# Side-chain swaps in a minibinder against a bacterial methyltransferase

The surface this binder covers is a patch of β-strands bordered by loops and short stretches of helix, with a mix of nonpolar, polar and charged side chains. It belongs to 3-demethylubiquinone-9 3-methyltransferase from Pseudomonadota, and the sequence used here may be a single domain of that protein.

Target sequence: MKLNPYLNFDGNSEEAFTFYAQVLGGKLELMRFADSPEANNFPEEIHRRVMHVSLTSGDMVLMASDTFPGEPYEGVKGCSICLQVGNVPEAERLFSELSAGGQVVMPLQQTFWATRFAVLTDKFGISWLINCEVDSQTG

The binder is a helical miniprotein of 79 residues, starting from this sequence: SRPRRRRLRRRLRRVRRRLRGVEDDQARAVVQNLIKIFLYYFRLYQDADDNGAPQDEVDANYRIALAALRMAMSILDAQ

The two are predicted to dock like this:
Amino acid sequence: MKLNPYLNFDGNSEEAFTFYAQVLGGKLELMRFADSPEANNFPEEIHRRVMHVSLTSGDMVLMASDTFPGEPYEGVKGCSICLQVGNVPEAERLFSELSAGGQVVMPLQQTFWATRFAVLTDKFGISWLINCEVDSQTG
Amino acid sequence: SRPRRRRLRRRLRRVRRRLRGVEDDQARAVVQNLIKIFLYYFRLYQDADDNGAPQDEVDANYRIALAALRMAMSILDAQ
Repeated sequence: MKLNPYLNFDGNSEEAFTFYAQVLGGKLELMRFADSPEANNFPEEIHRRVMHVSLTSGDMVLMASDTFPGEPYEGVKGCSICLQVGNVPEAERLFSELSAGGQVVMPLQQTFWATRFAVLTDKFGISWLINCEVDSQTG
Repeated sequence: SRPRRRRLRRRLRRVRRRLRGVEDDQARAVVQNLIKIFLYYFRLYQDADDNGAPQDEVDANYRIALAALRMAMSILDAQ
């Protein structure tokens, strides 16, 4: 059994996942409605939309699709993706790159449970936690 | 209209049956999403057809519902 985040975007999941591939690394797999043999059977306004995109990096898998016309999009609410990070330099890099053009909710800092912890919303509206415990000398 | 609904339901049952044999997690996720898209447009098609909506609207919803199932089968056939 595996558990993978599955995100929804309002038409910009390709841009978002291209960015995540640059930041997180990994292999990007993308399927647009326009790339399908059935493209002519879908409304023109959804041709640039993504039916499925995935990013695989080691054990990490993210997935997403774009919403369809007629599906309301309310953004991501009450959910965050937590990155468990193995060292402080990587936590610093991830914080800097993911928060660019977005919003910092909690700056990268030491807490009682983590050597470095941050909360941010990226420029695509996705909420991230960065958690780095291994440089805390606990283990 | 009647043959259309029966054909779509038969295709959905085939997609669901084939999905149970898929081991690739990403392929499963895409097909499950296509089933959700199918159900949404199938309901719109049925509602439009039942309510006497313009034929272009009825046909557009039918074509989208069918396209979702065809894409699902194409992904399943590649497994």

Every structure and binding outcome described here is computed, not measured. Each mutant makes one swap in the best design so far and is compared with that design.

1. What happens when Tyr40→Phe removes a hydroxyl group from the binder's second helix? Result: the mutant scores about level with the starting design, and Tyr40 stays. Neither version can be placed reliably on the target, so there are no trustworthy contacts to compare.

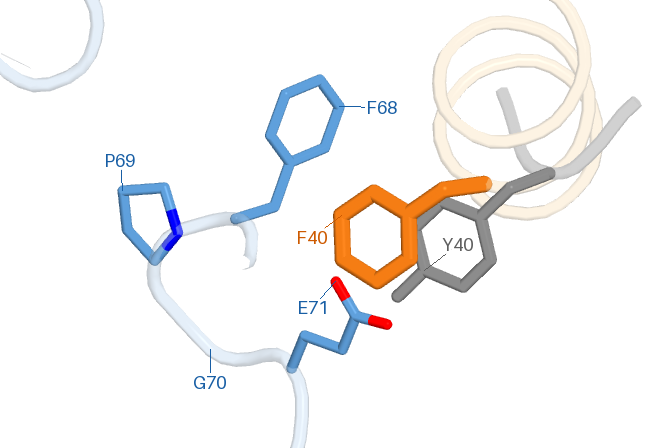
Tyr40→Phe, with the old side chain in gray, the new one in orange, and target residues Phe68, Pro69, Gly70 and Glu71 in blue. Dashes in these pictures mark polar contacts in a single prediction; a bond that most other predictions lack is treated as absent in the text.

2. Does Arg70→Lys, in the third helix, make a difference? Result: it is expected neither to help nor to hurt, and the starting design stands. The swap trades one long, positively charged side chain for another, and the binder's position on the target remains uncertain.

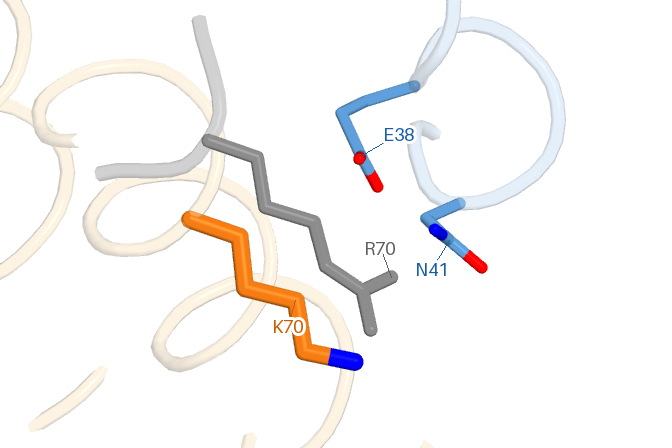
Arg70→Lys, shown with the target's Glu38 and Asn41.

3. How about Met71→Trp, one residue further along? Result: this mutant is predicted to bind far better and becomes the best design so far. With methionine the binder has no clear placement, but with tryptophan it settles onto the target, pressing the new ring against the target's Phe33, Ser36, Pro37, Phe42 and Met51. These mostly nonpolar residues come from helix, loop and strand. A broad, rigid indole ring probably anchors the binder by spanning them in a way that slender, flexible methionine cannot.

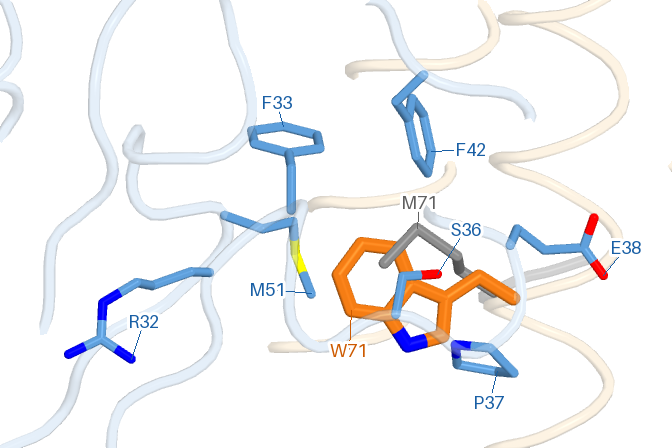
Met71→Trp among target residues including Phe33, Ser36, Pro37, Phe42 and Met51.

4. What does an aromatic ring do in the second helix, with Leu34→Phe? Result: the mutant scores far below the best design so far, so Leu34 is retained. Leucine rests against the target's Met51, which the binder's Trp71 also touches. With phenylalanine, the binder no longer docks convincingly. Both side chains are hydrophobic, so the likely problem is the ring's size or shape.

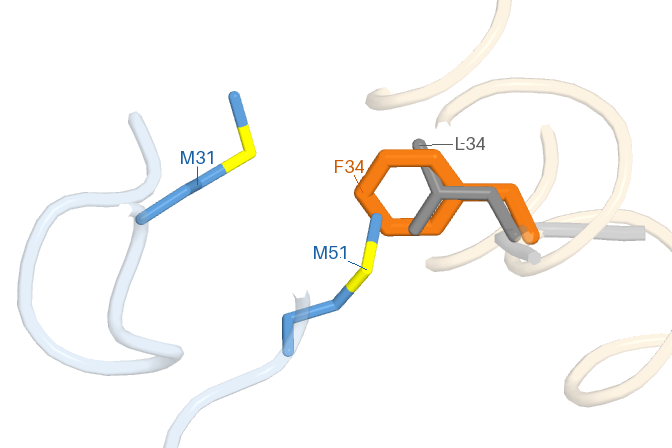
Leu34→Phe, with Met31 and Met51 of the target.

5. What if Arg70→Asn takes a positive charge off the third helix? Result: predicted binding hardly changes, and arginine stays. Arg70 lies against the target's Glu38 and forms a salt bridge with it, while asparagine keeps the contact without the charge pairing. That salt bridge seems to add little, perhaps because water competes well for charges on a surface loop.

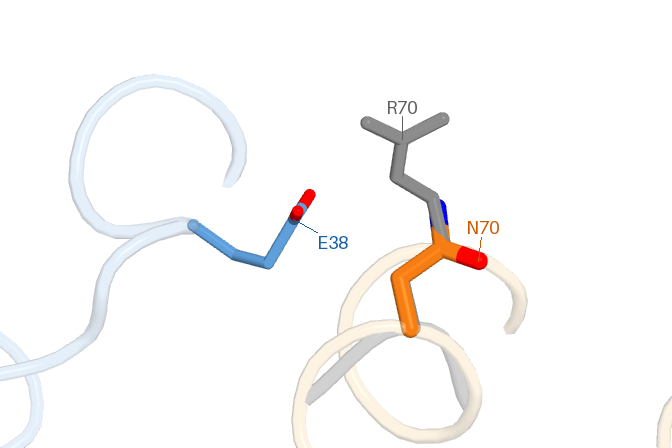
Arg70→Asn and the target's Glu38.

6. How does the binder respond to Tyr41→Ile in its second helix? Result: the swap is expected to help, and Ile41 is carried forward alongside Trp71. Both the old and new side chains touch Phe68 in a target loop, and the binder's neighboring Tyr40 gains a contact with the target's Glu71. One possibility is that a wholly nonpolar side chain suits the space beside Phe68 better than one tipped with a hydroxyl, though the contacts do not settle the cause.

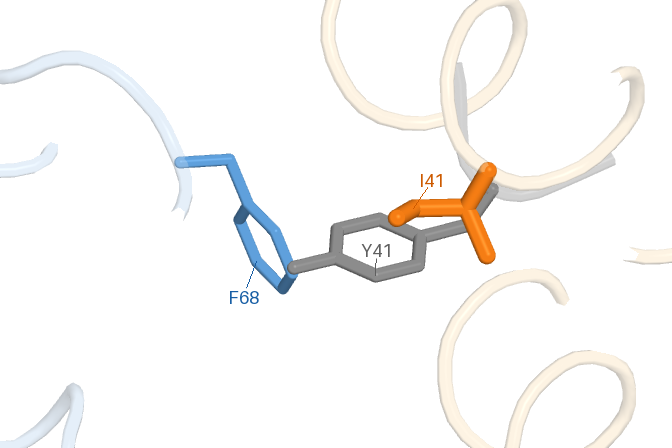
Tyr41→Ile, drawn with Phe68 of the target.

7. What comes of enlarging a third-helix side chain with Ala67→Leu? Result: the mutant is predicted to bind far worse and is set aside. Alanine's lone methyl group sits against the target's Glu38 and Phe42, one helical turn from the binder's Trp71. With leucine there, no dependable complex emerges. The helix probably passes too close to the target here to accommodate three more carbons.

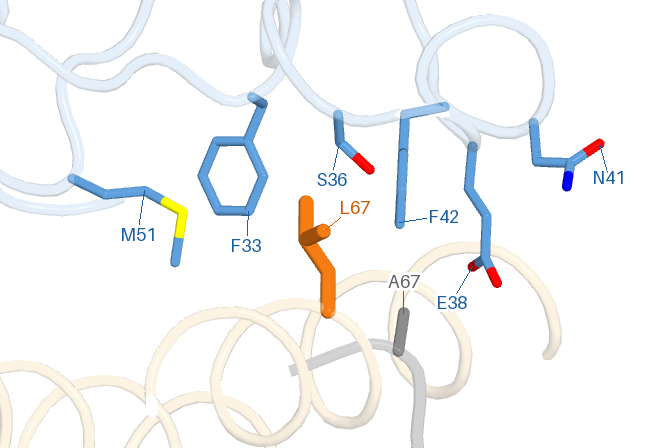
Ala67→Leu with target residues including Phe33, Glu38, Asn41 and Phe42.

8. Does trimming a carbon with Ile41→Val matter? Result: the two designs score about the same, and Ile41 remains. Valine touches the target's Phe68 as isoleucine does. Both are nonpolar and branch next to the backbone, and isoleucine's extra carbon appears to contribute little.

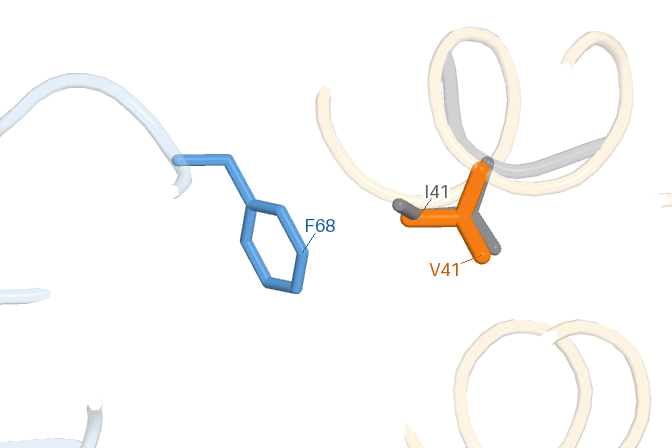
Ile41→Val, shown with the target's Phe68.

9. How does Tyr40→Phe fare with Trp71 and Ile41 in place? Result: no real change in binding is predicted, so tyrosine is kept. Tyr40 lies against the target's Phe68 and Glu71 and hydrogen bonds to the backbone of Gly70 and Glu71. Phenylalanine gives up those bonds but touches all three residues. The bonds may bring little net gain, since the groups involved could otherwise bond to water.

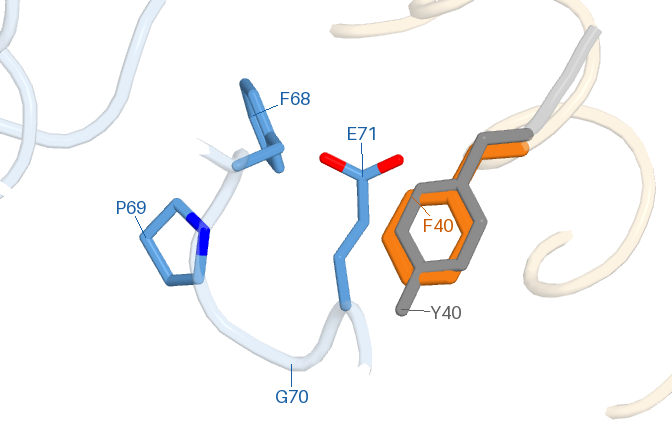
Tyr40→Phe with the target segment from Phe68 to Glu71.

10. What is the effect of Ala67→Tyr? Result: it is expected to hurt badly, and alanine stays. In place of Ala67's close contact with the target's Glu38 and Phe42, the whole docking arrangement becomes uncertain. Tyrosine and leucine differ in chemistry but are both much larger than alanine, which points to a shortage of room.

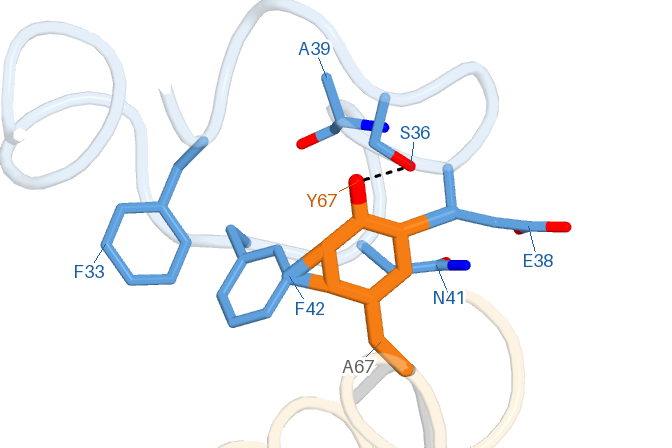
Ala67→Tyr with target residues including Ser36, Glu38, Asn41 and Phe42.

11. What if Leu34→Gln puts a polar side chain at this second-helix position? Result: predicted binding is much worse, and the swap is dropped. Leucine's contact with the target's Met51 gives way to a binder with no settled position. Glutamine is near leucine in size, but differs in shape and carries an amide that is costly to bury. Taken with the phenylalanine mutant, this suggests the site needs both a nonpolar surface and a particular fit.

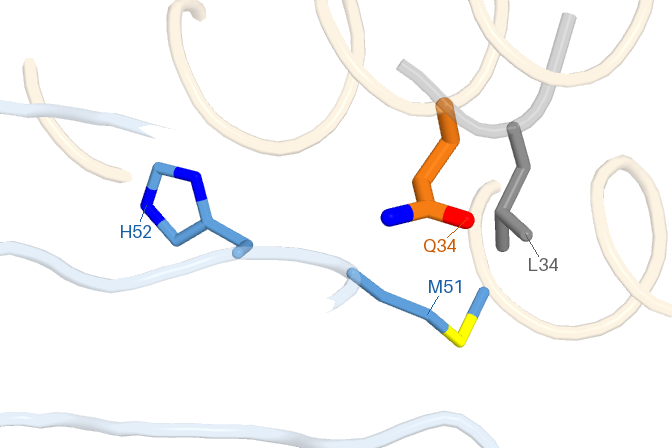
Leu34→Gln, drawn with the target's Met51 and His52.

12. How does one aromatic ring compare with another in Trp71→Tyr? Result: tyrosine scores far below tryptophan, which keeps its place. In the best design so far, Trp71 touches the target's Met31, Phe33, Ser36, Pro37, Phe42 and Met51, and tyrosine reaches all of these except Phe33. Elsewhere, binder Ala67 picks up target Asn41, while binder Ala29 loses target Met63. The smaller ring may fill the site less completely and let the binder shift. Similar contacts can evidently hide a large difference in predicted binding.

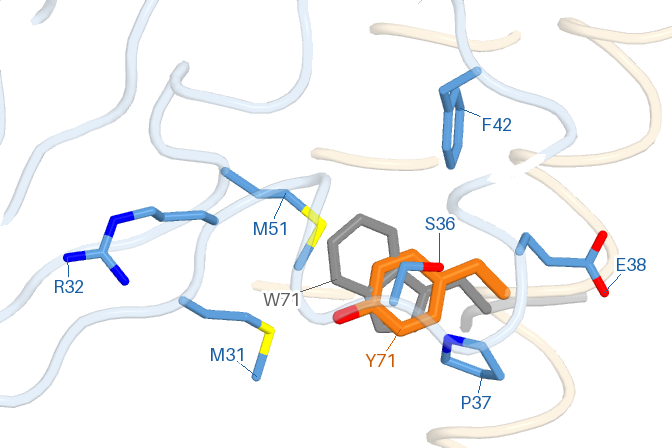
Trp71→Tyr among target residues including Met31, Ser36, Pro37, Phe42 and Met51.

13. And what does Trp71→Pro do at the same position? Result: this mutant is predicted to bind far worse, so Trp71 stays. The ring that spans the target's Phe33, Phe42, Met51 and their neighbors is gone, and the binder cannot be placed with any certainty. Proline offers much less surface than tryptophan, and because it lacks a backbone NH, it may also disturb the third helix.

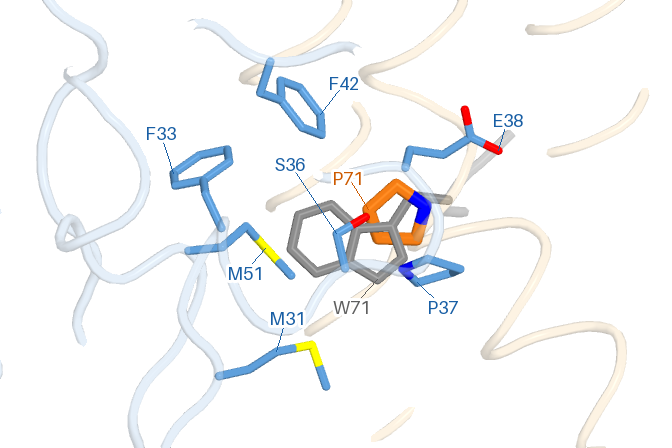
Trp71→Pro, with the mutant laid onto the earlier design's pose and target residues including Phe33, Pro37, Phe42 and Met51.

14. What follows when Tyr40→Arg replaces a ring with a charged chain? Result: the mutant scores about even with the best design so far and is not adopted. Arginine keeps tyrosine's contact with the target's Glu71, but loses Phe68 and the backbone hydrogen bonds to Gly70 and Glu71. Despite the opposite charges, no salt bridge with Glu71 appears. Position 40 seems able to do without its ring as well as its hydroxyl.

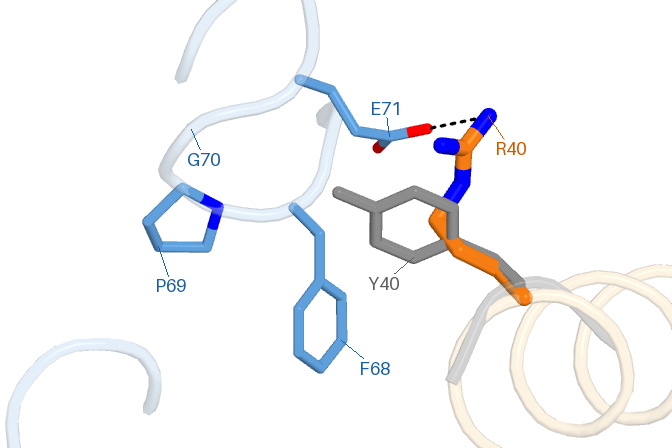
Tyr40→Arg, shown with target residues Phe68, Pro69, Gly70 and Glu71.

15. How does Val30→Lys, earlier in the second helix, affect the design? Result: the mutant scores above the best design so far and takes its place. Valine touches the target's Met31, Met51 and His52. Lysine keeps these contacts and adds a salt bridge to the target's Glu29, although the binder's Asn33 no longer packs against Met51. Lysine probably does two jobs here, its hydrocarbon stem standing in for valine while its charged tip reaches the acid.

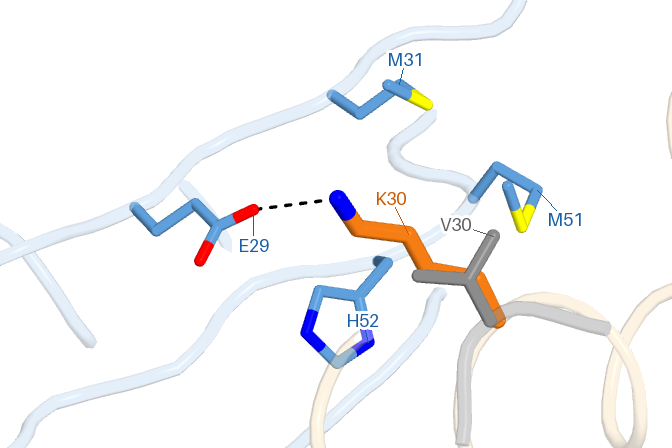
Val30→Lys with the target's Glu29, Met31, Met51 and His52.

16. What happens when Ile41→Phe returns a ring to position 41? Result: predicted binding is about the same, and Ile41 stays. Either side chain touches the target's Phe68. In the mutant, binder Lys36 loses its salt bridge to target Glu71, and binder Tyr40 loses its contact with Phe68 and its hydrogen bond to the target's Gly70 backbone, all at no evident net cost. Since phenylalanine is tolerated, tyrosine's poorer showing may owe more to its hydroxyl than its bulk.

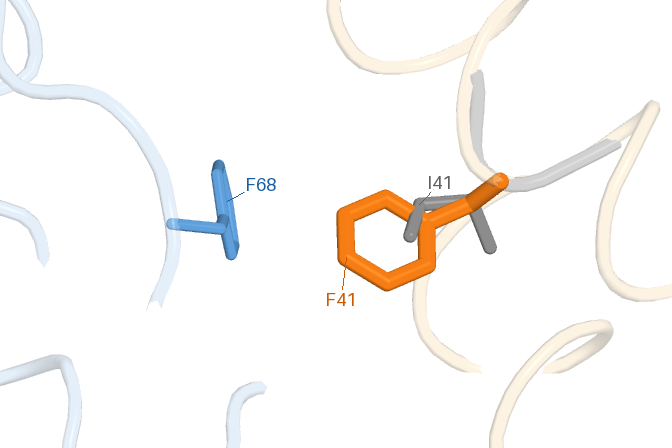
Ile41→Phe and Phe68 of the target.

17. Does Gln26→His, near the start of the second helix, shift the balance? Result: the swap is expected to be roughly neutral, and glutamine is retained. Gln26 hydrogen bonds to His52 and Ser54 on a target strand. Histidine keeps the bond to Ser54, loses the one to His52 and leans against the target's Met63, so new packing may offset the missing bond.

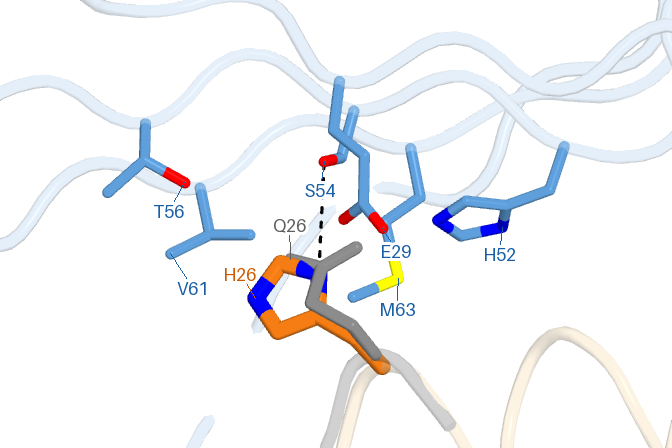
Gln26→His with target residues including His52, Ser54 and Met63.

18. How does Tyr40→Arg behave now that the binder carries Lys30? Result: the mutant again scores about level, and Tyr40 stays. As before, arginine touches the target's Glu71 while giving up tyrosine's contact with Phe68 and its hydrogen bonds to the loop backbone. The tolerance at position 40 holds with either valine or lysine at position 30.

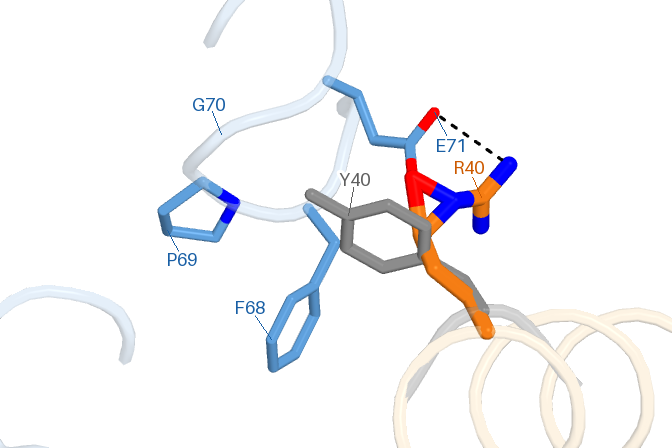
Tyr40→Arg, drawn with the target segment from Phe68 to Glu71.

The best design overall combines Met71→Trp, Tyr41→Ile and Val30→Lys, and it is predicted to bind far better than the start, with a confidently modelled interface.

Final sequence: SRPRRRRLRRRLRRVRRRLRGVEDDQARAKVQNLIKIFLYIFRLYQDADDNGAPQDEVDANYRIALAALRWAMSILDAQ

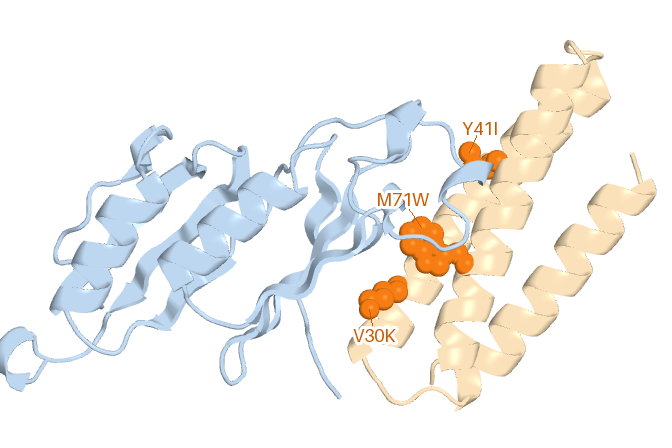
The whole final complex, with the target in pale blue, the binder in pale orange and the side chains that differ from the start as orange spheres.

What does this target want from a binder? Above all, the predictions favor tryptophan at binder position 71, spread across the target's Met31, Phe33, Ser36, Pro37, Phe42 and Met51. Methionine, tyrosine and proline all fall far short. Around that anchor, they favor a tiny alanine at position 67, facing the target's Glu38 and Phe42, and leucine at position 34, against its Met51. The swaps to avoid are bulky ones at 67, and phenylalanine or glutamine at 34.

On the second helix, the predictions also favor lysine at position 30, where it can lie across the target's strands and pair with Glu29. Position 41, against the target's Phe68, does best with a nonpolar side chain: isoleucine scores above tyrosine, and valine and phenylalanine about match isoleucine. The modelled interface also includes binder Ile37 and Ile64 against target Phe68, and binder Asp25 paired with target Lys2, though no swap tests their importance.

Binder positions 26, 40 and 70 accept the alternatives tried, even when a hydrogen bond or salt bridge is lost. On this surface, the predictions favor a closely fitted nonpolar center, with charge added where it preserves that packing.